# Tuning a minibinder against a putative dioxygenase

The starting design is a helical minibinder of 82 residues that rests two helices against a putative ring-cleavage extradiol dioxygenase from Flavobacteriales.

Target sequence: MKTTKTFLLFITILFFMNTKAAAQEFELTFDHNAILVKDLTESSNFYLNIIGLKEIENKTEKSHIRWFSLGGNSSLHVIEDKNHKVPDVKGLHFALHTKNLDAFIEHLKENNIYFENWPGEANTTNTRPDGVRQVYLKDPNGYWIEVNEN

Starting binder: DLEDAWPGMKPHDRGVLANVLELKEKVREYEESGDASPEELRKARRQLRYNKRYFARQLRRAAEDDPDIDLDDVEEFLDALD

Structure prediction before any mutation:
Amino acid sequence: MKTTKTFLLFITILFFMNTKAAAQEFELTFDHNAILVKDLTESSNFYLNIIGLKEIENKTEKSHIRWFSLGGNSSLHVIEDKNHKVPDVKGLHFALHTKNLDAFIEHLKENNIYFENWPGEANTTNTRPDGVRQVYLKDPNGYWIEVNEN
Amino acid sequence: DLEDAWPGMKPHDRGVLANVLELKEKVREYEESGDASPEELRKARRQLRYNKRYFARQLRRAAEDDPDIDLDDVEEFLDALD
Repeated sequence: MKTTKTFLLFITILFFMNTKAAAQEFELTFDHNAILVKDLTESSNFYLNIIGLKEIENKTEKSHIRWFSLGGNSSLHVIEDKNHKVPDVKGLHFALHTKNLDAFIEHLKENNIYFENWPGEANTTNTRPDGVRQVYLKDPNGYWIEVNEN
Repeated sequence: DLEDAWPGMKPHDRGVLANVLELKEKVREYEESGDASPEELRKARRQLRYNKRYFARQLRRAAEDDPDIDLDDVEEFLDALD
């Protein structure tokens, strides 16, 4: 009876281990965000100069596409489509992190770039319930971007 | 006043317009007074051009999104802003 209980416990542990291993076979991680823009040059200048992203190699080699690093192996793909219409939906955004939100805000002010908080109050921040400070701004196409200090 | 001319403007777009008007005044003062260095004047002119184009894109997009906003009224407003 002792040997039988020990054997059943061992089998149960093996089931948990096998189930966990199978669930991780895919290991999906974030790779990139892609946006359609009306003017590739102006949108690229915004992401280079206002957001401060670094341009990286566009592996498709298509002239209407430019790629920018979002840190690590992640990227933003900026794709020109002159006919694309961007809905104004603040809940649809991507977010960026900075260790120094005040420096980013000063950068926006120096460039006279409008920003707001989540409720829509002009040129100010808000703090999320978890203590993270944030701002929101639009790119030239009207895509919402959150910048937070977490 | 521009708010009186278009009271239905989105709060975001009004904020952008305020920055454009501030830059227009800054450039005009630099051109008239000569107090700015050539580099300062070039920078202010670049910022004005960028913010005017940015504002125009936001305003035109607002007309695309809202059937109550007439694109012809938007273009007339943008022409008056120049």

Binder helix 1 lies along target N112, Y114, K138 and W144. Helix 2 covers target I113 and P140 and pairs arginines with target D39 and E42.

All structures and binding outcomes here are computed, not measured. Substitutions are always in the binder, and each mutant is compared with the reference, the best design so far.

## 1. R53E and Q58R

R53 forms salt bridges with target D39 and E42, while Q58 grazes the target around P140. Does this mutant gain or lose predicted affinity?

Result: It loses a great deal, and no reliable binding arrangement emerges. Glutamate probably repels the acidic pair, though Q58R may contribute.

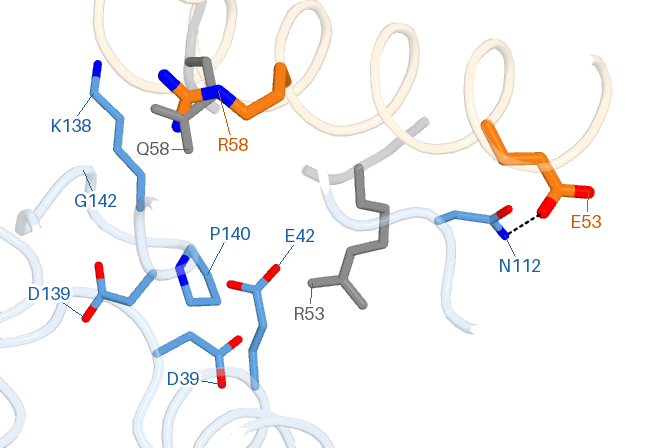
R53E and Q58R near target D39, E42 and P140, with old side chains gray, new ones orange and target residues blue. Here and below, any dashes link polar atoms that lie close in one sampled model; a bond that most other predictions lack is treated as absent in the text.

## 2. L23K and R53H

L23 rests against target N112, and R53 pairs with target D39 and E42. Is predicted binding diminished?

Result: Yes, greatly, leaving the binder's placement uncertain. Mostly neutral histidine likely cannot replace arginine's salt bridges, but its effect is not isolated.

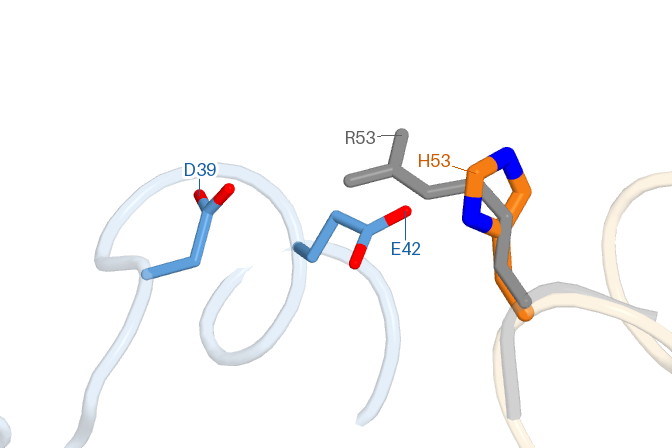
R53H overlaid on the reference pose, beside target D39 and E42.

## 3. G15V

G15 only brushes target Y114. With valine, would the binder be expected to hold more firmly?

Result: No, about as firmly, so the reference stays. Valine meets Y114, but the binder shifts, gaining a salt bridge to target E42 and losing one to target D88. Such trades may cancel out.

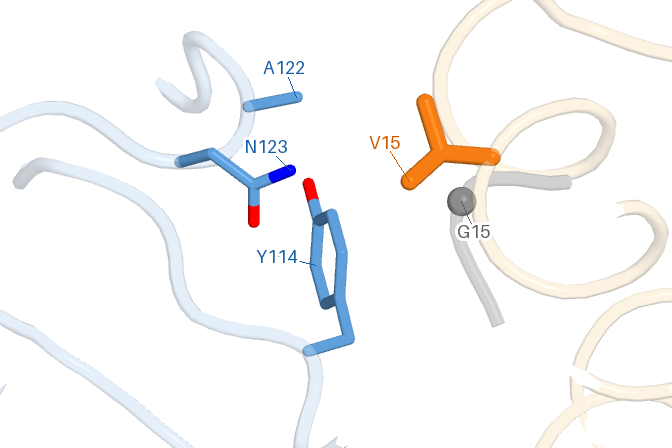
G15V with target Y114, A122 and N123.

## 4. V16F and Q47I

V16 sits against target Y114, and Q47 hydrogen-bonds to the backbone of target E110. Is predicted binding better, or not?

Result: It is far worse, with no dependable placement. Phenylalanine may crowd Y114, and isoleucine's side chain cannot hydrogen-bond. Either could be responsible.

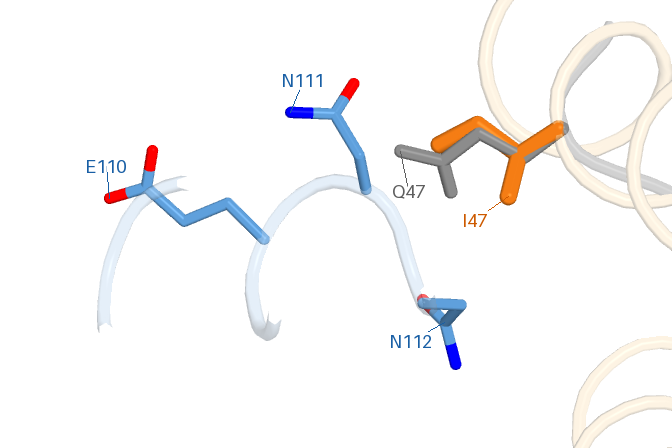
Q47I overlaid on the reference pose, beside target E110, N111 and N112.

## 5. R53Y

R53 bridges to target D39 and E42. Does tyrosine enhance modelled binding?

Result: No, it is essentially unaltered, and arginine stays. Tyrosine lies against E42 and hydrogen-bonds to it, while binder E64 gains a salt bridge with target K38. These contacts may offset the lost charge pairs.

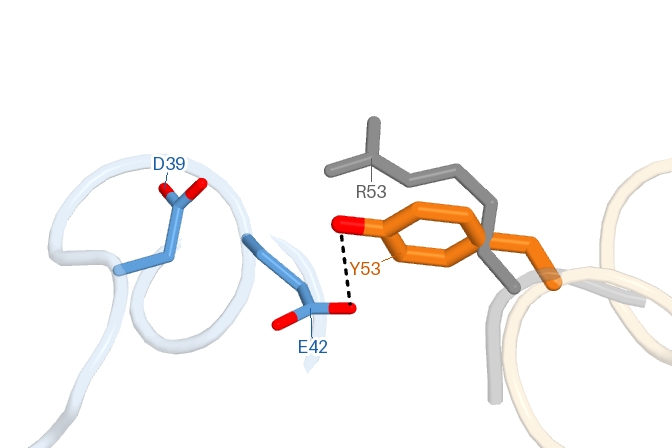
R53Y with target D39 and E42.

## 6. N19H and R57K

N19 hydrogen-bonds to target N112's backbone. R57 engages target E42 and the backbone of target P140. Is this mutant a weaker or stronger predicted partner?

Result: Much weaker, it appears, and its position is unresolved. Lysine keeps the charge but may be unable to span both partners, although N19H could also be to blame.

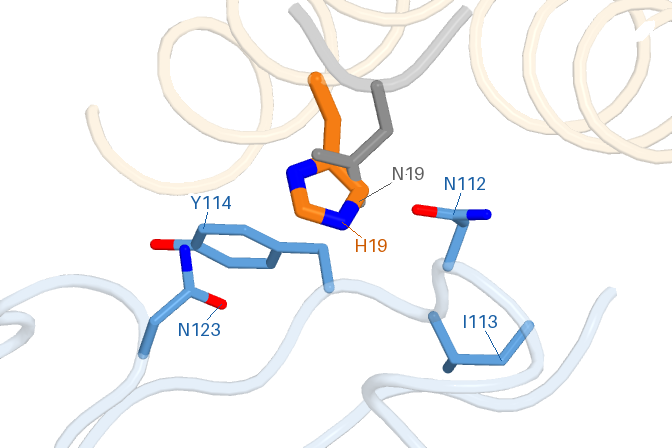
N19H with target N112, I113 and Y114.

## 7. H12L and R61Y

H12 nestles among target Y114, K138 and W144. R61 contacts target V86 and N141, near the like-charged target K138. Is predicted affinity gained or lost?

Result: Much is lost, and no trustworthy pose remains. Leucine may fit poorly where a flat ring sat, but the two effects cannot be separated.

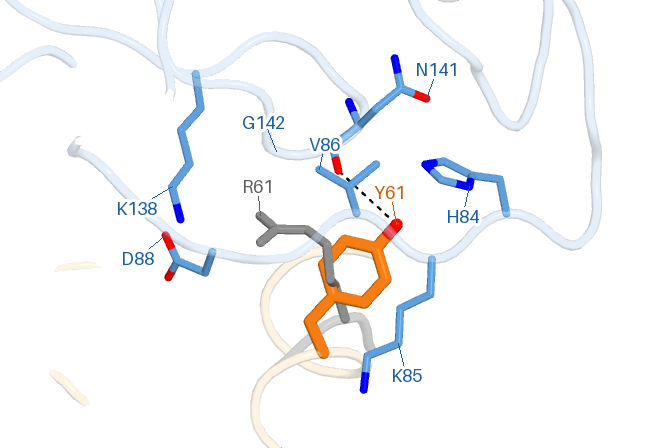
R61Y with target V86, K138 and N141.

## 8. H12Y

H12 lies against target Y114, K138 and W144. Does tyrosine diminish predicted binding?

Result: No, it enhances it greatly, and this mutant becomes the reference. Tyrosine keeps those neighbors, reaches target E116 and L137, and hydrogen-bonds to K138's backbone. Its larger, hydroxyl-tipped ring probably fills this partly aromatic site more completely.

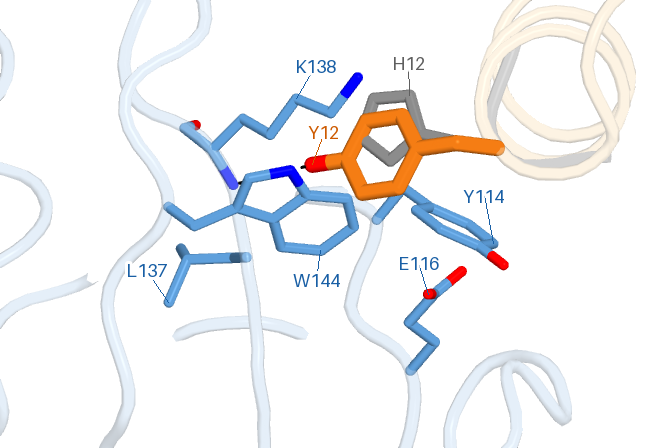
H12Y with target Y114, E116, L137, K138 and W144.

## 9. N51H

N51 lightly touches target N111 and N112. Would histidine give a firmer predicted hold?

Result: No, a looser one. Histidine bonds to N111's backbone and meets target N112 and I113, but binder N19 and Y54 lose hydrogen bonds and binder Y50 leaves I113. The ring seems to gain contacts at its neighbors' expense.

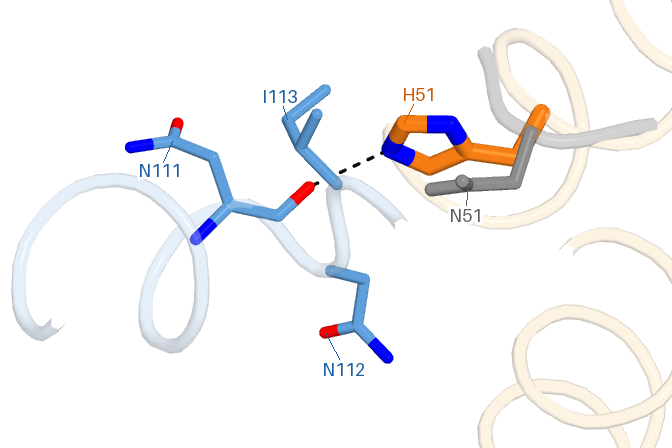
N51H with target N111, N112 and I113.

## 10. L23K and D65S

L23 leans on target N112, and D65 skims target V86. Is computed binding better after these substitutions?

Result: No, it is far worse. Lysine still meets N112, while serine has no lasting target contact. The contacts do not explain so large a drop.

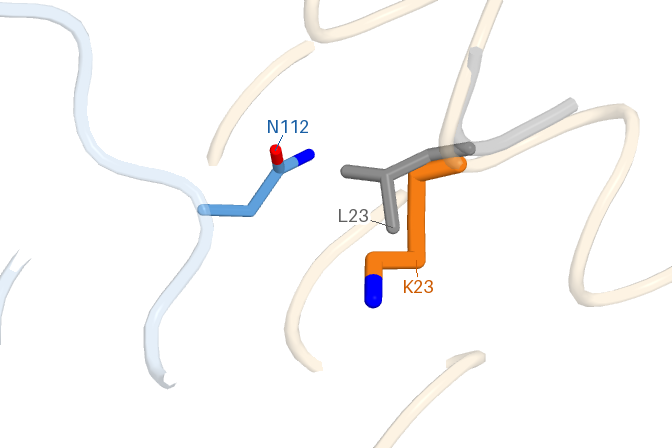
L23K with target N112.

## 11. Q58R and E64L

In the reference, Q58 hydrogen-bonds to target P140's backbone and E64 pairs with target K38. Does this mutant enhance predicted binding?

Result: No, it reduces it sharply, and the pose becomes uncertain. Leucine cannot form the salt bridge, and arginine may be too bulky beside P140. Either might matter.

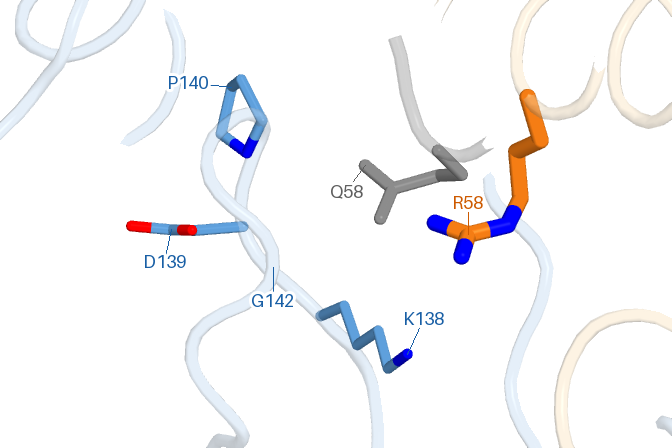
Q58R with target K138, D139, P140 and G142.

## 12. V16M and K43F

V16 contacts target Y114, while K43 just reaches target E110. Is the mutant expected to be a weaker or stronger partner?

Result: Far weaker, it appears, with no convincing placement. Both mutants that enlarge V16 fare badly, hinting at limited room, but each carries a second substitution.

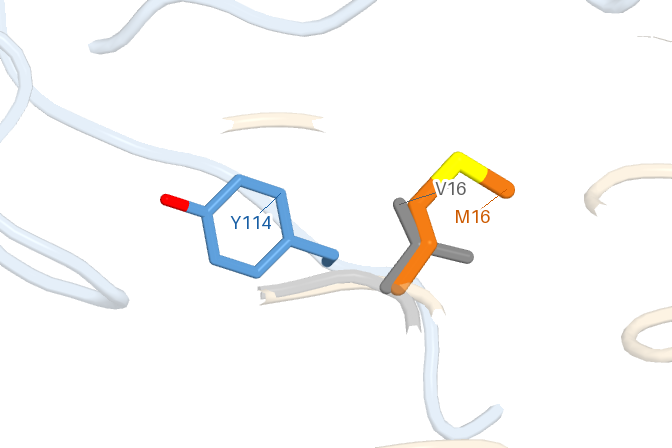
V16M with target Y114.

## 13. N19I and F77L

N19 bonds to target N112's backbone, while F77, in helix 3, makes no consistent target contact. Does the mutant gain or lose computed affinity?

Result: It gains, and both substitutions join the reference. Isoleucine lies against target N112 and Y114, and binder Y12 adds a hydrogen bond to Y114's backbone. Nonpolar packing may outweigh the lost bond, though L77, still outside the interface, could act indirectly.

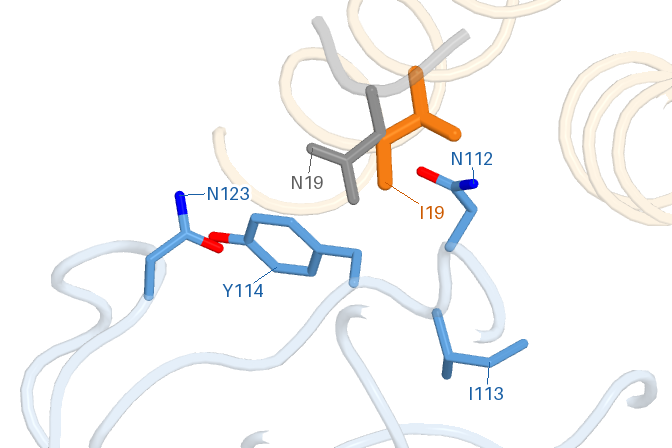
N19I with target N112, I113 and Y114.

## 14. R49E and R61D

R49 has no stable target partner, and R61 now only grazes target V86 and N141. Is modelled binding diminished?

Result: No, it is about the same, and the reference stands. Aspartate forms a salt bridge with target K38 and touches target K85, while E49 stays unengaged. Any benefit may be small or offset by R49E.

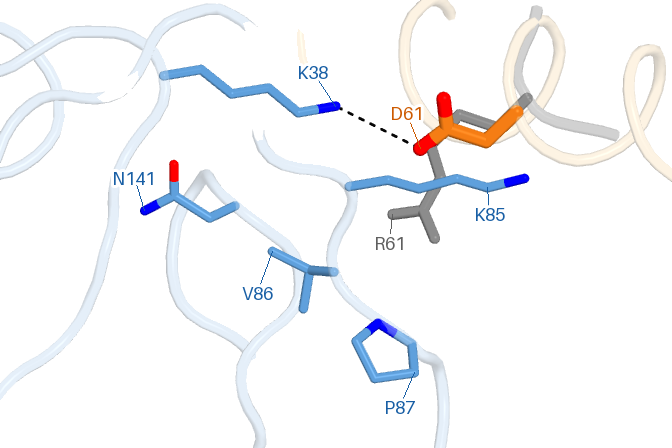
R61D with target K38, K85 and V86.

## 15. R57H

R57 pairs with target E42 and bonds to target P140's backbone. Would histidine be predicted to hold more firmly?

Result: No, less firmly. Histidine touches target K38 but makes neither interaction, and binder Y50 loses contact with target F46. Arginine's reach and charge probably both help here.

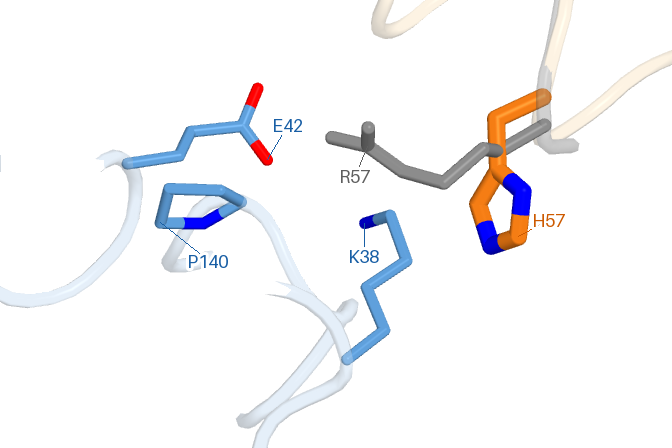
R57H with target K38, E42 and P140.

## 16. R61F

R61 makes only glancing contact with target V86 and N141. Is predicted binding better with phenylalanine?

Result: Not better, just about unchanged, so it is not kept. The ring rests on target K38 while binder Y50 parts from target F46, possibly an even trade.

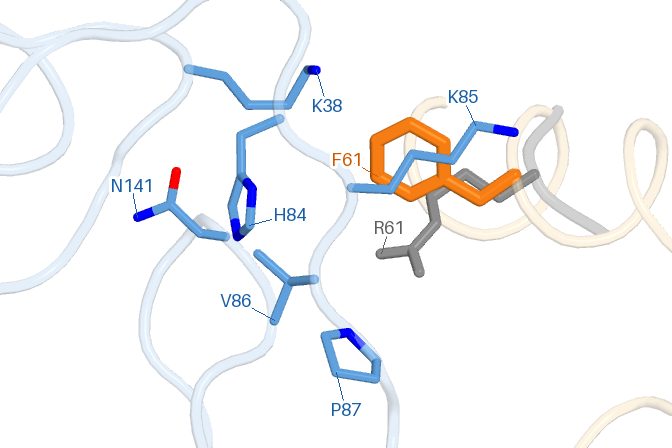
R61F with target K38, K85 and V86.

## 17. N51L

N51 now hydrogen-bonds to target N112's backbone. Does leucine enhance computed binding?

Result: No, it reduces it severely. The binder sits differently, with leucine just brushing target E42. Together with N51H, this suggests the site suits a compact polar side chain.

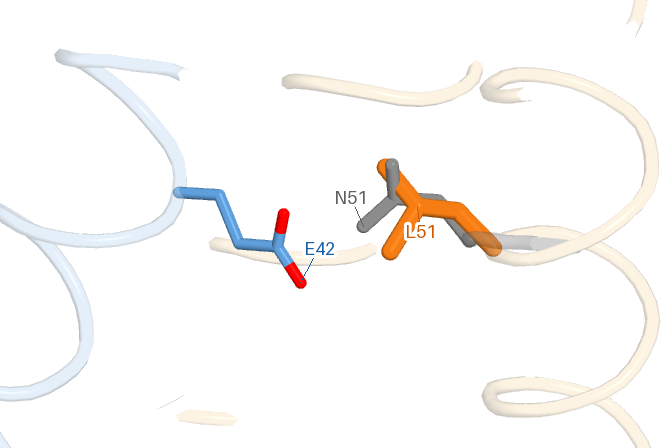
N51L near target E42, with the reference binder overlaid on the new pose.

## 18. E22K and R61D

E22 has no persistent target contact, and R61 skims target V86 and N141. Is this mutant a weaker or stronger predicted partner?

Result: Stronger, it appears, and both substitutions are kept. Lysine hydrogen-bonds to target N112, and aspartate meets target K85 with a backbone hydrogen bond. R61D brings no gain alongside R49E, which hints at a role for E22K, but neither is tested alone.

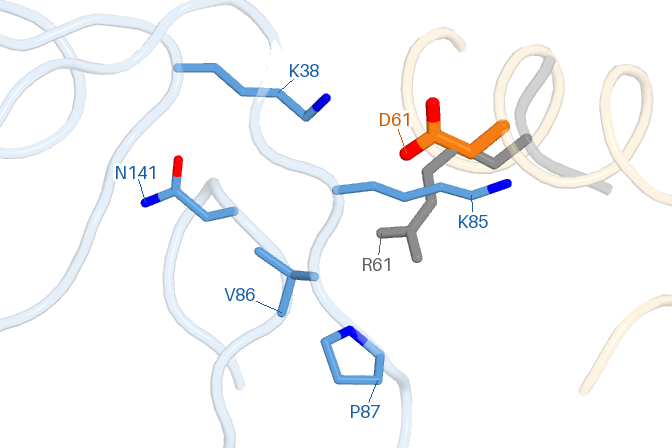
R61D with target K38, K85 and N141.

## What does this target want from a binder?

The best design carries H12Y, N19I, E22K, R61D and F77L. It is predicted to bind far better than the start, with a confidently modelled interface.

Final binder: DLEDAWPGMKPYDRGVLAIVLKLKEKVREYEESGDASPEELRKARRQLRYNKRYFARQLRDAAEDDPDIDLDDVEELLDALD

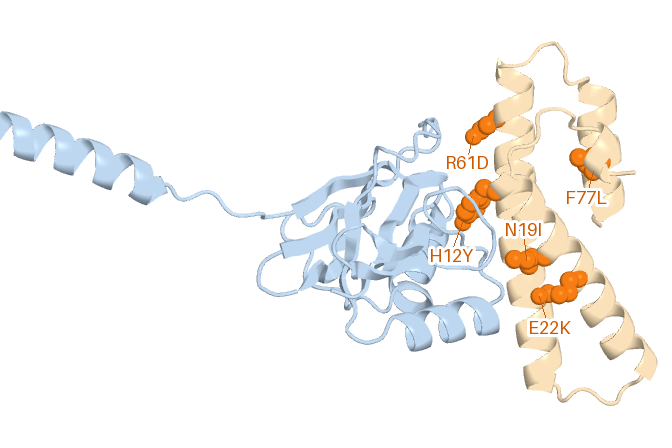
The final complex, with the target pale blue, the binder pale orange and side chains that differ from the start as orange spheres.

On helix 1, the predictions most clearly favor tyrosine at position 12, which combines packing among target Y114, L137 and W144 with hydrogen bonds to the target backbone. With less certainty, since the evidence comes from paired substitutions, they favor a small valine at 16, aliphatic side chains at 19 and 23, and lysine at 22, together covering target Y114 and N112.

On helix 2, they favor asparagine at 51 for target N112's backbone and arginine at 57 to span target E42 and P140. Position 53 accepts arginine or tyrosine, both long hydrogen-bond donors that reach E42. Position 61 is more tolerant, and aspartate suits the nearby target lysines. Binder Y50 and Y54, never varied, cover target I113 and P140.

The predictions argue against histidine or leucine at 51 and histidine at 57. Paired substitutions also cast suspicion on leucine at 12, extra bulk at 16, lysine at 23, glutamate or histidine at 53, and arginine at 58. Overall, they favor new contacts that leave the binder seated as it was.